Substitutions in a minibinder against an Azospirillum SPOR domain-containing protein

The target is a SPOR domain-containing protein from an unclassified Azospirillum.

Target sequence: RAAPAATPAPTPAVVGGSGGWRVQLASVRSEGEAAAEWRRLAGRHSDALGGLSMHVAKVDLGPKGVFYRVQGAGADEARAKSVCAQLRAQNVGCVVVRP

Starting minibinder: NKIEEILKLAKKILSKKERRIMKKYLEAFVENGIDEEGLNMVESFVDDMIDAKSKKEKKILIKFYRKDLAVADEKLVDEFFDFMDRVVDQ

Computed backbone of the complex, before any changes:
């Protein structure tokens, strides 16, 4: 990328490596779209997604091209299942991702 | 081995014959480039299906997991979830 955005100096969101469970909310075509979609979903569903951090997983599907999985990280098992149950009840896509 | 872990969990919702069918799909997924996170998502799908209380809830799970499972061969993904849909309709 040519544009040098403000360099994040992130401290680790998780101390000591808890759960490792994630929730997958969407799959999009670029990192920019992934960040935008996370912000929209986390803002709209702050009760469900609050405290989780954005995790973007790149997947290369060969002829289908590259996709970016929009995930919320930092959950344990119970939290990930609860998040998805809440979102699914509102007809929002959500899939539990095991560590 | 992840495939065997998924099949062991699937004992709770699938007959022996149905688990043999699932095994063939999981092997095909690996041949078609599913990564470990993708297999973890299939395991989570099975776990959610075990916890589901109604046919309607199971259909919702099939809908959402079908959209999110990343395998290069979309027809293969559809065939797997069509198989699961038939299991639910029994």
């Amino acid at each position: 990328r040519a544009a040098p955005a403000a360099t994040p100096a992130p401290t680790p969101a998780v101390v000591g490596g808890s759960g490792g469970w994630r929730v997958q909310l969407a799959s999009v075509r670029s990192e920019g779209e992934a960040a935008a979609e996370w912000r929209r979903l986390a803002g709209r569903h702050s009760d469900a997604l609050g405290g989780l951090s954005m995790h973007v997983a790149k997947v290369d599907l060969g002829p289908k091209g590259v996709f970016y999985r929009v995930q919320g990280a930092g959950a344990d098992e119970a939290r990930a299942k609860s998040v998805c149950a809440q979102l699914r009840a509102q007809n929002v896509g959500c899939v539990v991702v095991r560590p | 081995n992840k495939i065997e872990e998924i099949l062991k969990l699937a004992k709770k919702i699938l007959s022996k014959k149905e688990r043999r069918i699932m095994k063939k799909y999981l092997e095909a997924f690996v041949e078609n480039g599913i990564d470990e996170e993708g297999l973890n998502m299939v395991e989570s799908f099975v776990d959610d299906m075990i916890d589901a209380k109604s046919k309607k809830e199971k259909k919702i799970l099939i809908k959402f997991y079908r959209k999110d499972l990343a395998v290069a061969d979309e027809k293969l993904v559809d065939e797997f979830f069509d198989f699961m849909d038939r299991v639910v309709d029994q």

Every structure and effect on binding here is a computer prediction, not a measurement.

1. What comes of changing the binder's aspartate 47 to glutamate and aspartate 68 to asparagine? Asp47 forms salt bridges with the target's Lys81 and Arg98, near its like-charged Glu77, while Asp68 rests on target Val95. The pair is predicted to impair binding, so the starting design remains the running best. Asn68 gains hydrogen bonds to target Gln24 and Ser27, but Glu47 loses the Lys81 bridge, which may outweigh them.

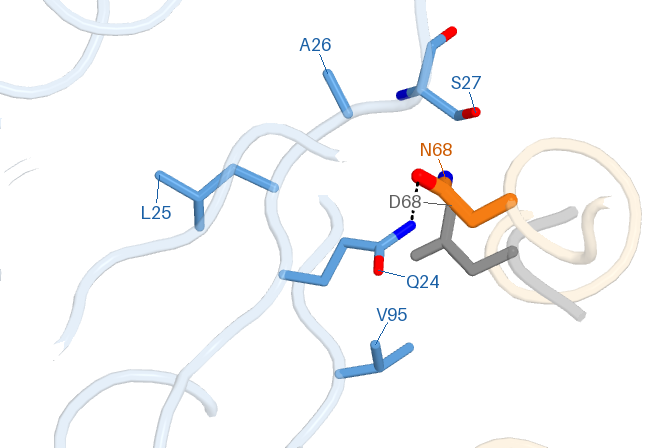
Aspartate 68 to asparagine near target Gln24, Ser27 and Val95, with the old side chain gray, the new one orange and target residues blue. Only one of the repeated predictions is pictured each time, with dashes for its possible hydrogen bonds; some don't hold up in repeat predictions, and the text doesn't count them.

2. What about alanine 70 to glutamate, in a binder loop that touches the target's Val59 and Leu61? This design is a far better predicted binder and becomes the running best. Glu70 hydrogen-bonds to target Ser27 and forms a salt bridge with Arg69. The longer, acidic side chain probably benefits from polar partners that a methyl group cannot engage.

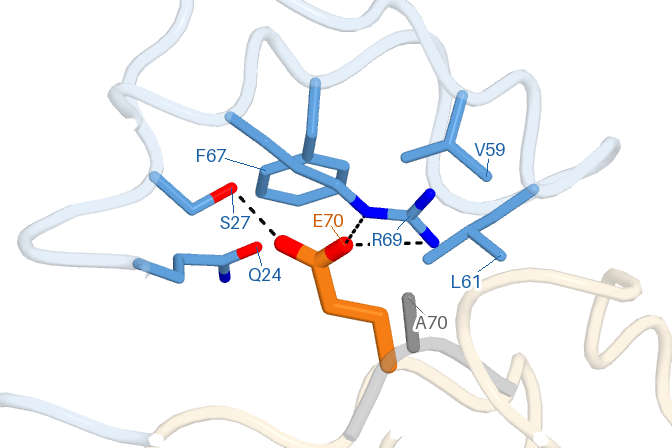
Alanine 70 to glutamate, with target Ser27, Val59, Leu61 and Arg69.

3. How does the binder fare with glutamate 43 to leucine and aspartate 68 to phenylalanine? Glu43 lies against the target's Arg98 and pairs with its charge, and Asp68 touches target Val95. Predicted binding is about the same, and neither substitution is kept. Leu43 still touches Arg98 but cannot form the salt bridge, while Phe68 spreads over target Gln24 to Ala26 and Gly93 to Val95. A loss and a gain may be cancelling.

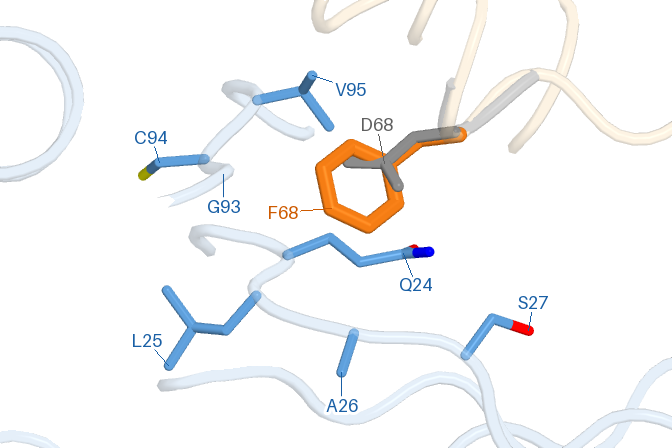
Aspartate 68 to phenylalanine, with target Gln24 to Ser27 and Gly93 to Val95.

4. What follows from methionine 41 to leucine together with phenylalanine 64 to asparagine? The binder's Met41 contacts target Arg69 and Val97, and its Phe64 lies across target Arg88, Asn91, Val92 and Gly93. The result is a poorer predicted binder, which is set aside. Leu41 settles on target Val95, and Asn64 trades the ring's packing for a hydrogen bond to the backbone of target Cys94. That trade is a plausible cause, though this design cannot separate the substitutions.

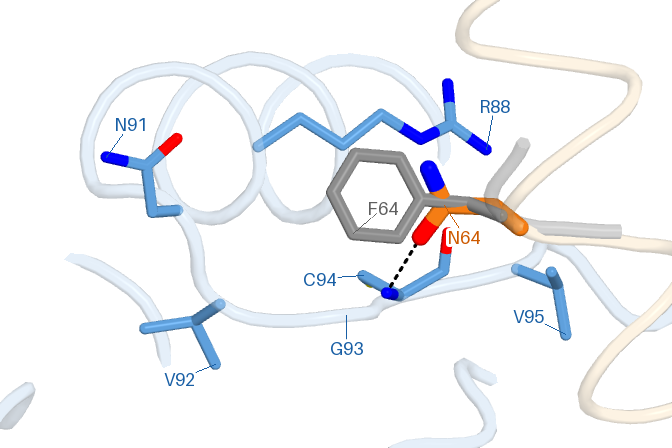
Phenylalanine 64 to asparagine, with target Arg88 and Asn91 to Val95.

5. What happens with aspartate 48 to arginine and glutamate 70 to lysine? The binder's Asp48 pairs with target Arg88, and its Glu70 with target Arg69 and Ser27. These charge reversals are predicted to impair binding severely and are dropped. The complex can no longer be modelled with confidence, so new contacts are unknown. Placing positive charges opposite arginines probably causes repulsion, at either site or both.

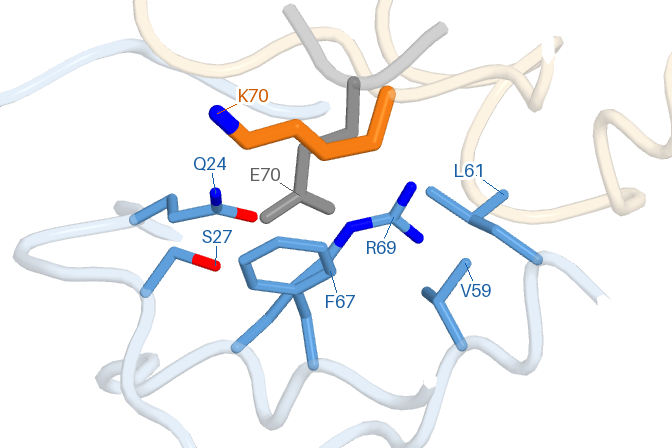
Glutamate 70 to lysine, with target Ser27 and Arg69.

6. What does phenylalanine 64 to asparagine do alone, where the binder's ring covers target Arg88 and Asn91 to Gly93? The design is a much poorer predicted binder than the running best. Asn64 again bonds to the target's Cys94 backbone, and neighboring binder Lys63 loses its hydrogen bond to target Asn91. A small polar group seems a poor replacement for the ring. The milder loss in design 4 hints that Leu41 helped there.

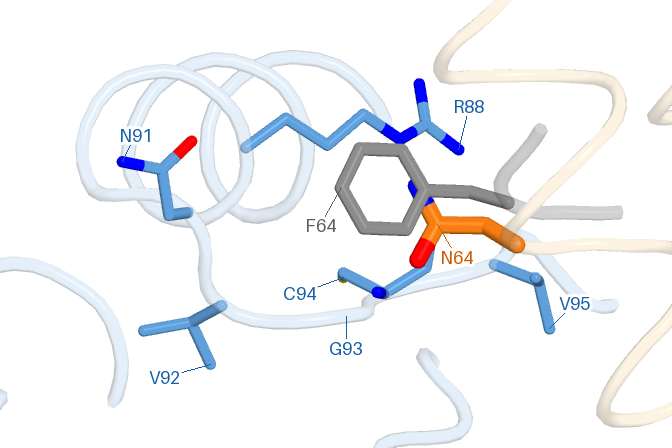
Phenylalanine 64 to asparagine, with target Arg88, Asn91 and Cys94.

7. How does asparagine 40 to aspartate play out, given that the binder's Asn40 leans on target Arg98? It is predicted to impair binding and is not kept. Asp40 only grazes target Arg98 and Pro99 and forms no salt bridge. It apparently gives up packing without finding a partner for its charge.

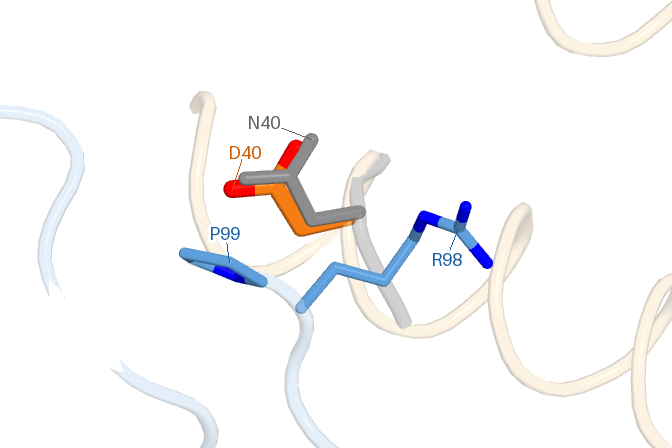
Asparagine 40 to aspartate, with target Arg98 and Pro99.

8. What is the effect of glycine 38 to serine, where the binder's helix just brushes target Arg69? The design is a far poorer predicted binder, and glycine stays. Ser38 hydrogen-bonds to Arg69, while binder Glu37 stops packing against that arginine. The contacts do not readily explain so large a loss.

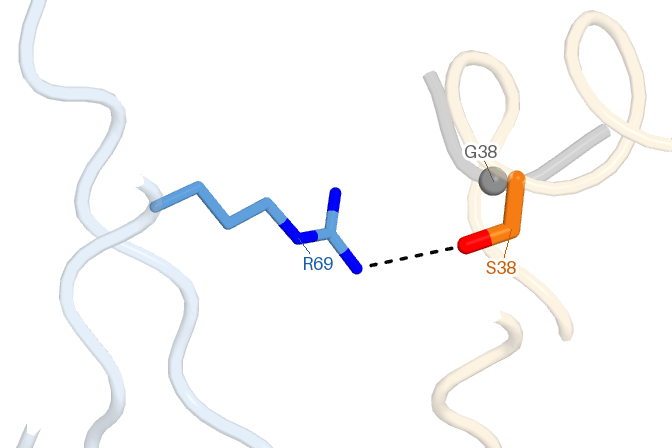
Glycine 38 to serine, with target Arg69.

9. And phenylalanine 64 to tryptophan, at the binder position facing target Arg88, Asn91, Val92 and Gly93? This substitution is predicted to impair binding greatly, leaving the running best unchanged. Trp64 touches the same target residues, so the contacts offer little explanation. The bulkier ring may simply fit less well.

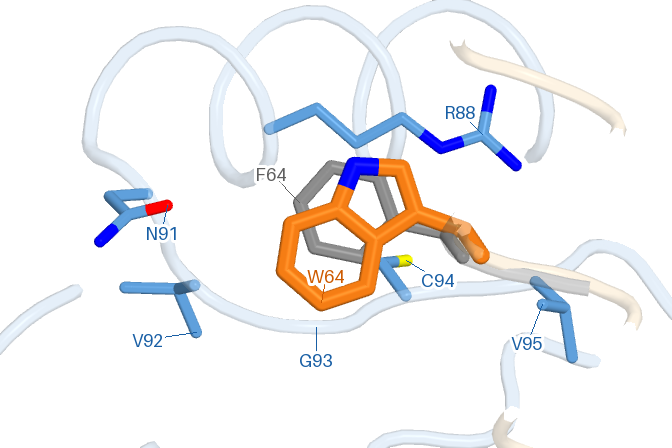
Phenylalanine 64 to tryptophan, with target Arg88 and Asn91 to Val95.

10. What if the binder's ring beside target Arg88 and Asn91 to Gly93 gives way to an acid, phenylalanine 64 to glutamate? A much poorer predicted binder results and is discarded. Glu64 bonds to the target's Cys94 backbone without pairing with Arg88, and the bond from binder Lys63 to target Asn91 disappears. This patch seems to value a fitted nonpolar surface over charge.

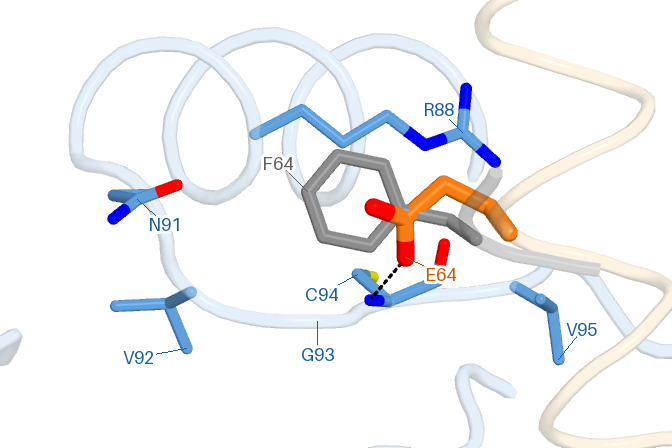
Phenylalanine 64 to glutamate, with target Arg88 and Cys94.

11. How is aspartate 47 to isoleucine received, where the binder's acid pairs with target Lys81 near Glu77? It is predicted to impair binding sharply and is dropped. Ile47 hardly reaches target Lys81 or Arg98, and binder Lys63 and Phe64 both lose touch with target Asn91. The salt bridge evidently matters more than relief from the nearby like charge.

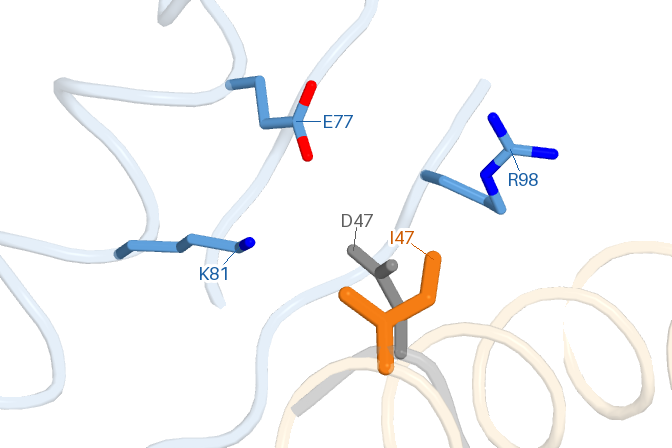
Aspartate 47 to isoleucine, with target Glu77, Lys81 and Arg98.

12. What do aspartate 48 to glutamate and aspartate 68 to phenylalanine do together? The binder's Asp48 bridges to target Arg88, and its Asp68 touches target Val95. The combination is predicted to improve binding and becomes the running best. Glu48 keeps the bridge, binder Ile60 comes to rest on Arg88, and Phe68 covers target Gln24 to Ala26 and Gly93 to Val95. That broad packing is a plausible source of the gain, but neither substitution is tested alone.

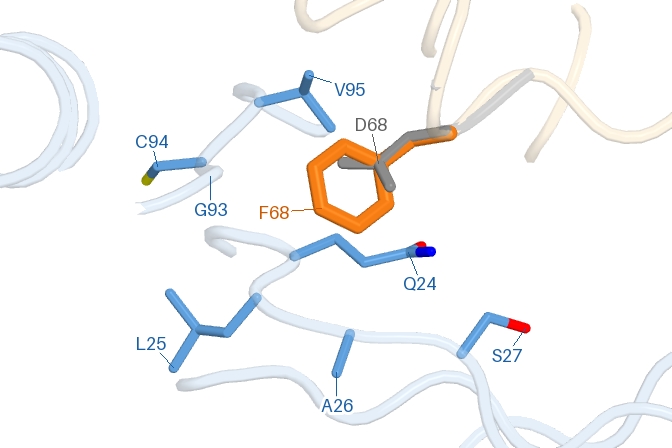
Aspartate 68 to phenylalanine, with target Gln24 to Ser27 and Gly93 to Val95.

13. Does glutamate 43 to glutamine matter, given that the binder's Glu43 both touches target Arg98 and pairs with its charge? Predicted binding is essentially unchanged, and Glu43 stays. Gln43 keeps the packing without the salt bridge, suggesting that this charge is dispensable. That weakens the idea of cancelling effects in design 3.

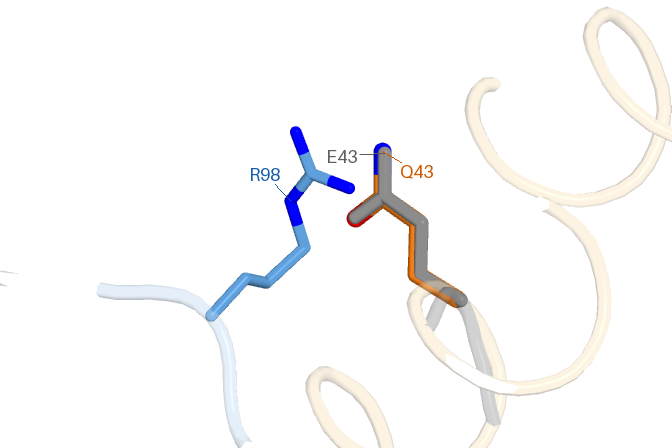
Glutamate 43 to glutamine, with target Arg98.

14. What comes of aspartate 47 to tyrosine and aspartate 51 to tyrosine, when both binder acids pair with target Lys81? The design is a far poorer predicted binder and is not kept. Tyr47 lies on target Arg98, and Tyr51 finds no lasting contact. Leaving Lys81 without either partner is the likely cost.

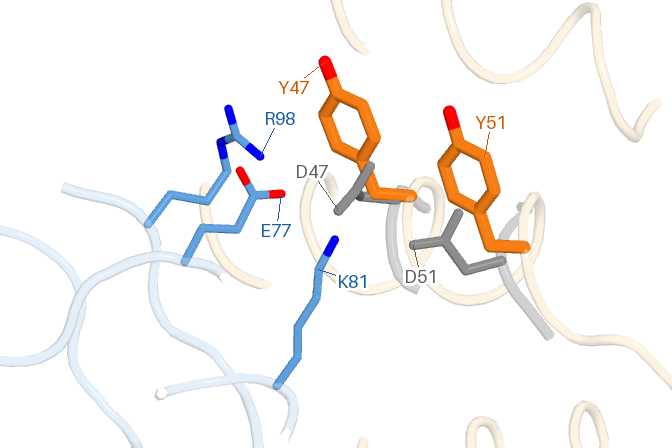
Aspartate 47 to tyrosine and aspartate 51 to tyrosine, with target Glu77, Lys81 and Arg98.

15. How does glycine 38 to serine fare in the present running best, where the glycine still just skims target Arg69? It makes no appreciable difference to predicted binding and is left out. Ser38 hydrogen-bonds to Arg69 as in design 8, without the heavy penalty. Its effect seems to depend on the rest of the binder, and the bond brings no evident benefit in either setting.

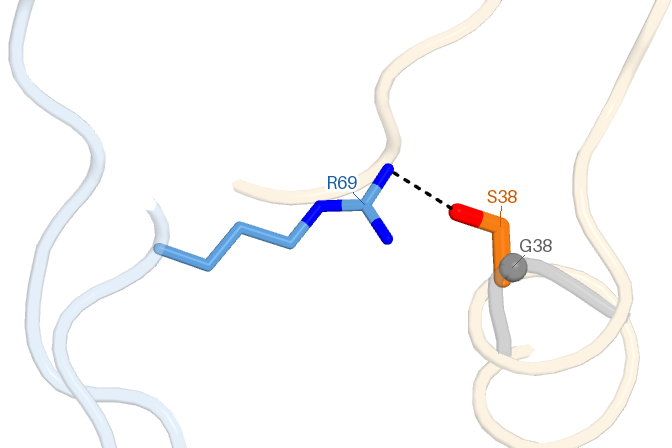
Glycine 38 to serine, with target Arg69.

16. What about asparagine 40 to alanine with phenylalanine 64 to leucine? The binder's Asn40 touches target Arg98, and its Phe64 spans target Arg88 and Asn91 to Gly93. Together they are predicted to impair binding, so both are dropped. Ala40 still meets Arg98, but Leu64 retains only Arg88, and binder Ile60, Lys63 and Phe68 each lose contact with part of the target. Reduced coverage at position 64 may be responsible, though Ala40 could contribute.

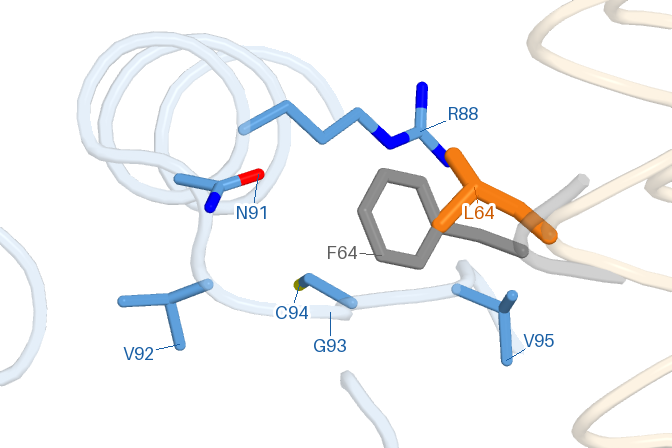
Phenylalanine 64 to leucine, with target Arg88 and Asn91 to Val95.

17. What does methionine 41 to leucine do by itself, now that the binder's Met41 sits on target Val95? This design is a better predicted binder and takes over as the running best. Leu41 rests on the same valine, so no new contact explains the gain. A branched, less flexible side chain may fit there more economically.

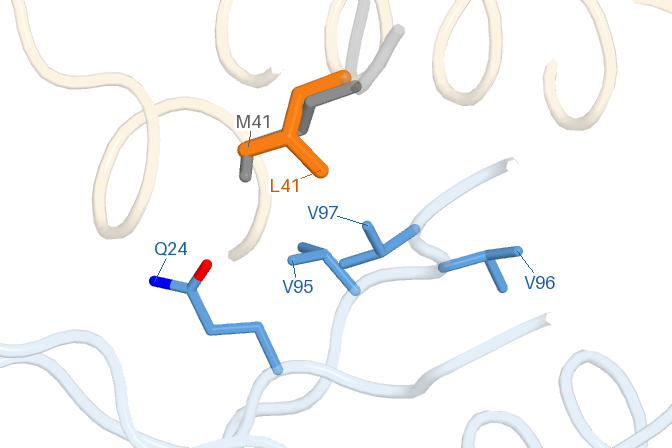
Methionine 41 to leucine, with target Gln24, Val95, Val96 and Val97.

18. What happens with phenylalanine 68 to valine, where the binder's ring spans target Gln24 to Ala26 and Gly93 to Val95? The substitution is predicted to impair binding greatly, and Phe68 stays. Val68 reaches only Val95, and a new backbone hydrogen bond from binder Val71 to target Lys64 does not compensate. Nonpolar character without the ring's reach appears insufficient.

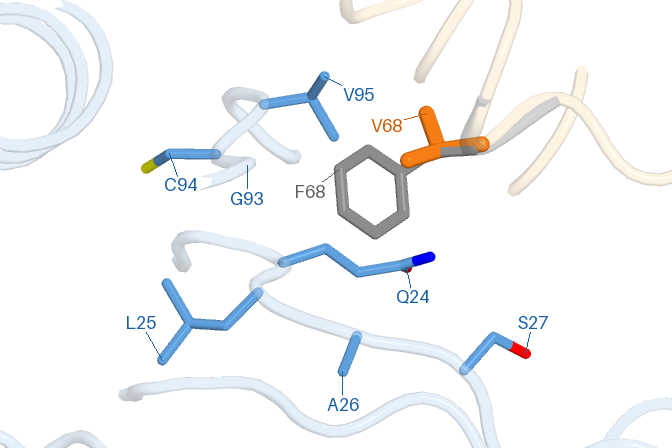
Phenylalanine 68 to valine, with target Gln24 to Ser27 and Gly93 to Val95.

19. How does aspartate 47 to glutamate fare alone, with the binder's Asp47 paired to target Lys81 near Glu77? It yields a poorer predicted binder and is set aside. Glu47 pairs with target Arg98 instead and remains close to Glu77. As with the other replacements here, losing the Lys81 bridge is the probable cost.

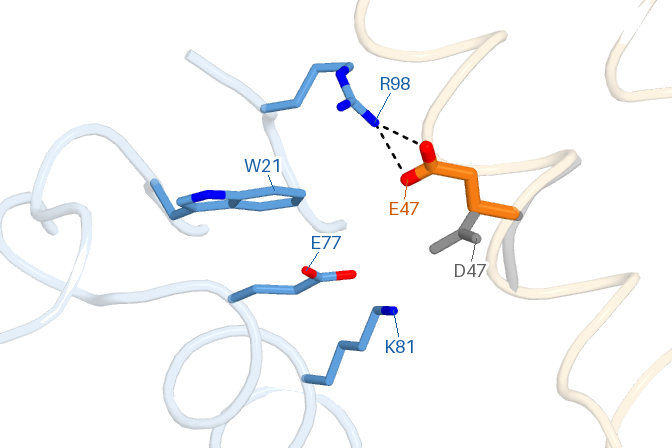
Aspartate 47 to glutamate, with target Glu77, Lys81 and Arg98.

The best overall is design 17, a far better predicted binder than the start, with a confidently modelled interface. It carries methionine 41 to leucine, aspartate 48 to glutamate, aspartate 68 to phenylalanine and alanine 70 to glutamate.

Final sequence: NKIEEILKLAKKILSKKERRIMKKYLEAFVENGIDEEGLNLVESFVDEMIDAKSKKEKKILIKFYRKFLEVADEKLVDEFFDFMDRVVDQ

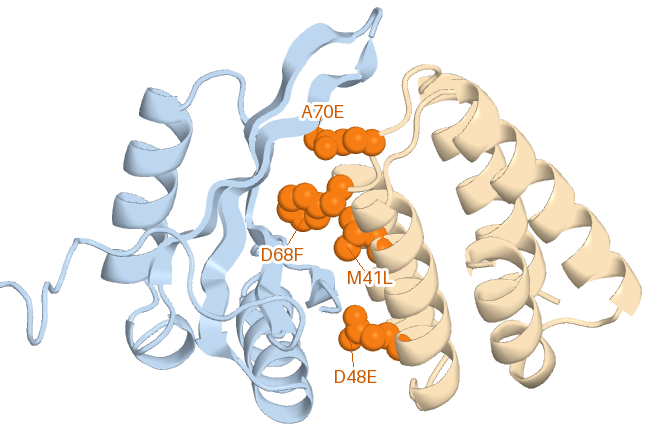
The whole final complex, with the target pale blue, the binder pale orange and side chains that differ from the start as orange spheres.

What does this target want from a binder? The predictions favor acids facing its basic residues: glutamate at binder position 70 for target Arg69 and Ser27, aspartate at 47 and 51 for Lys81, and glutamate at 48 for Arg88. Binder Asp35, Glu37 and Glu74 also form salt bridges but go untested. For packing, the predictions favor phenylalanine at 64 against target Arg88 and Asn91 to Gly93, phenylalanine at 68 across the Gln24 and Val95 strands, and leucine at 41 on Val95. Binder position 43 tolerates losing its charge. The predictions argue against reversing the charges at 48 and 70 together, lengthening or removing the acid at 47, making 64 smaller, larger or polar, shrinking 68 to valine, or putting aspartate at 40. Serine at 38 is neutral at best.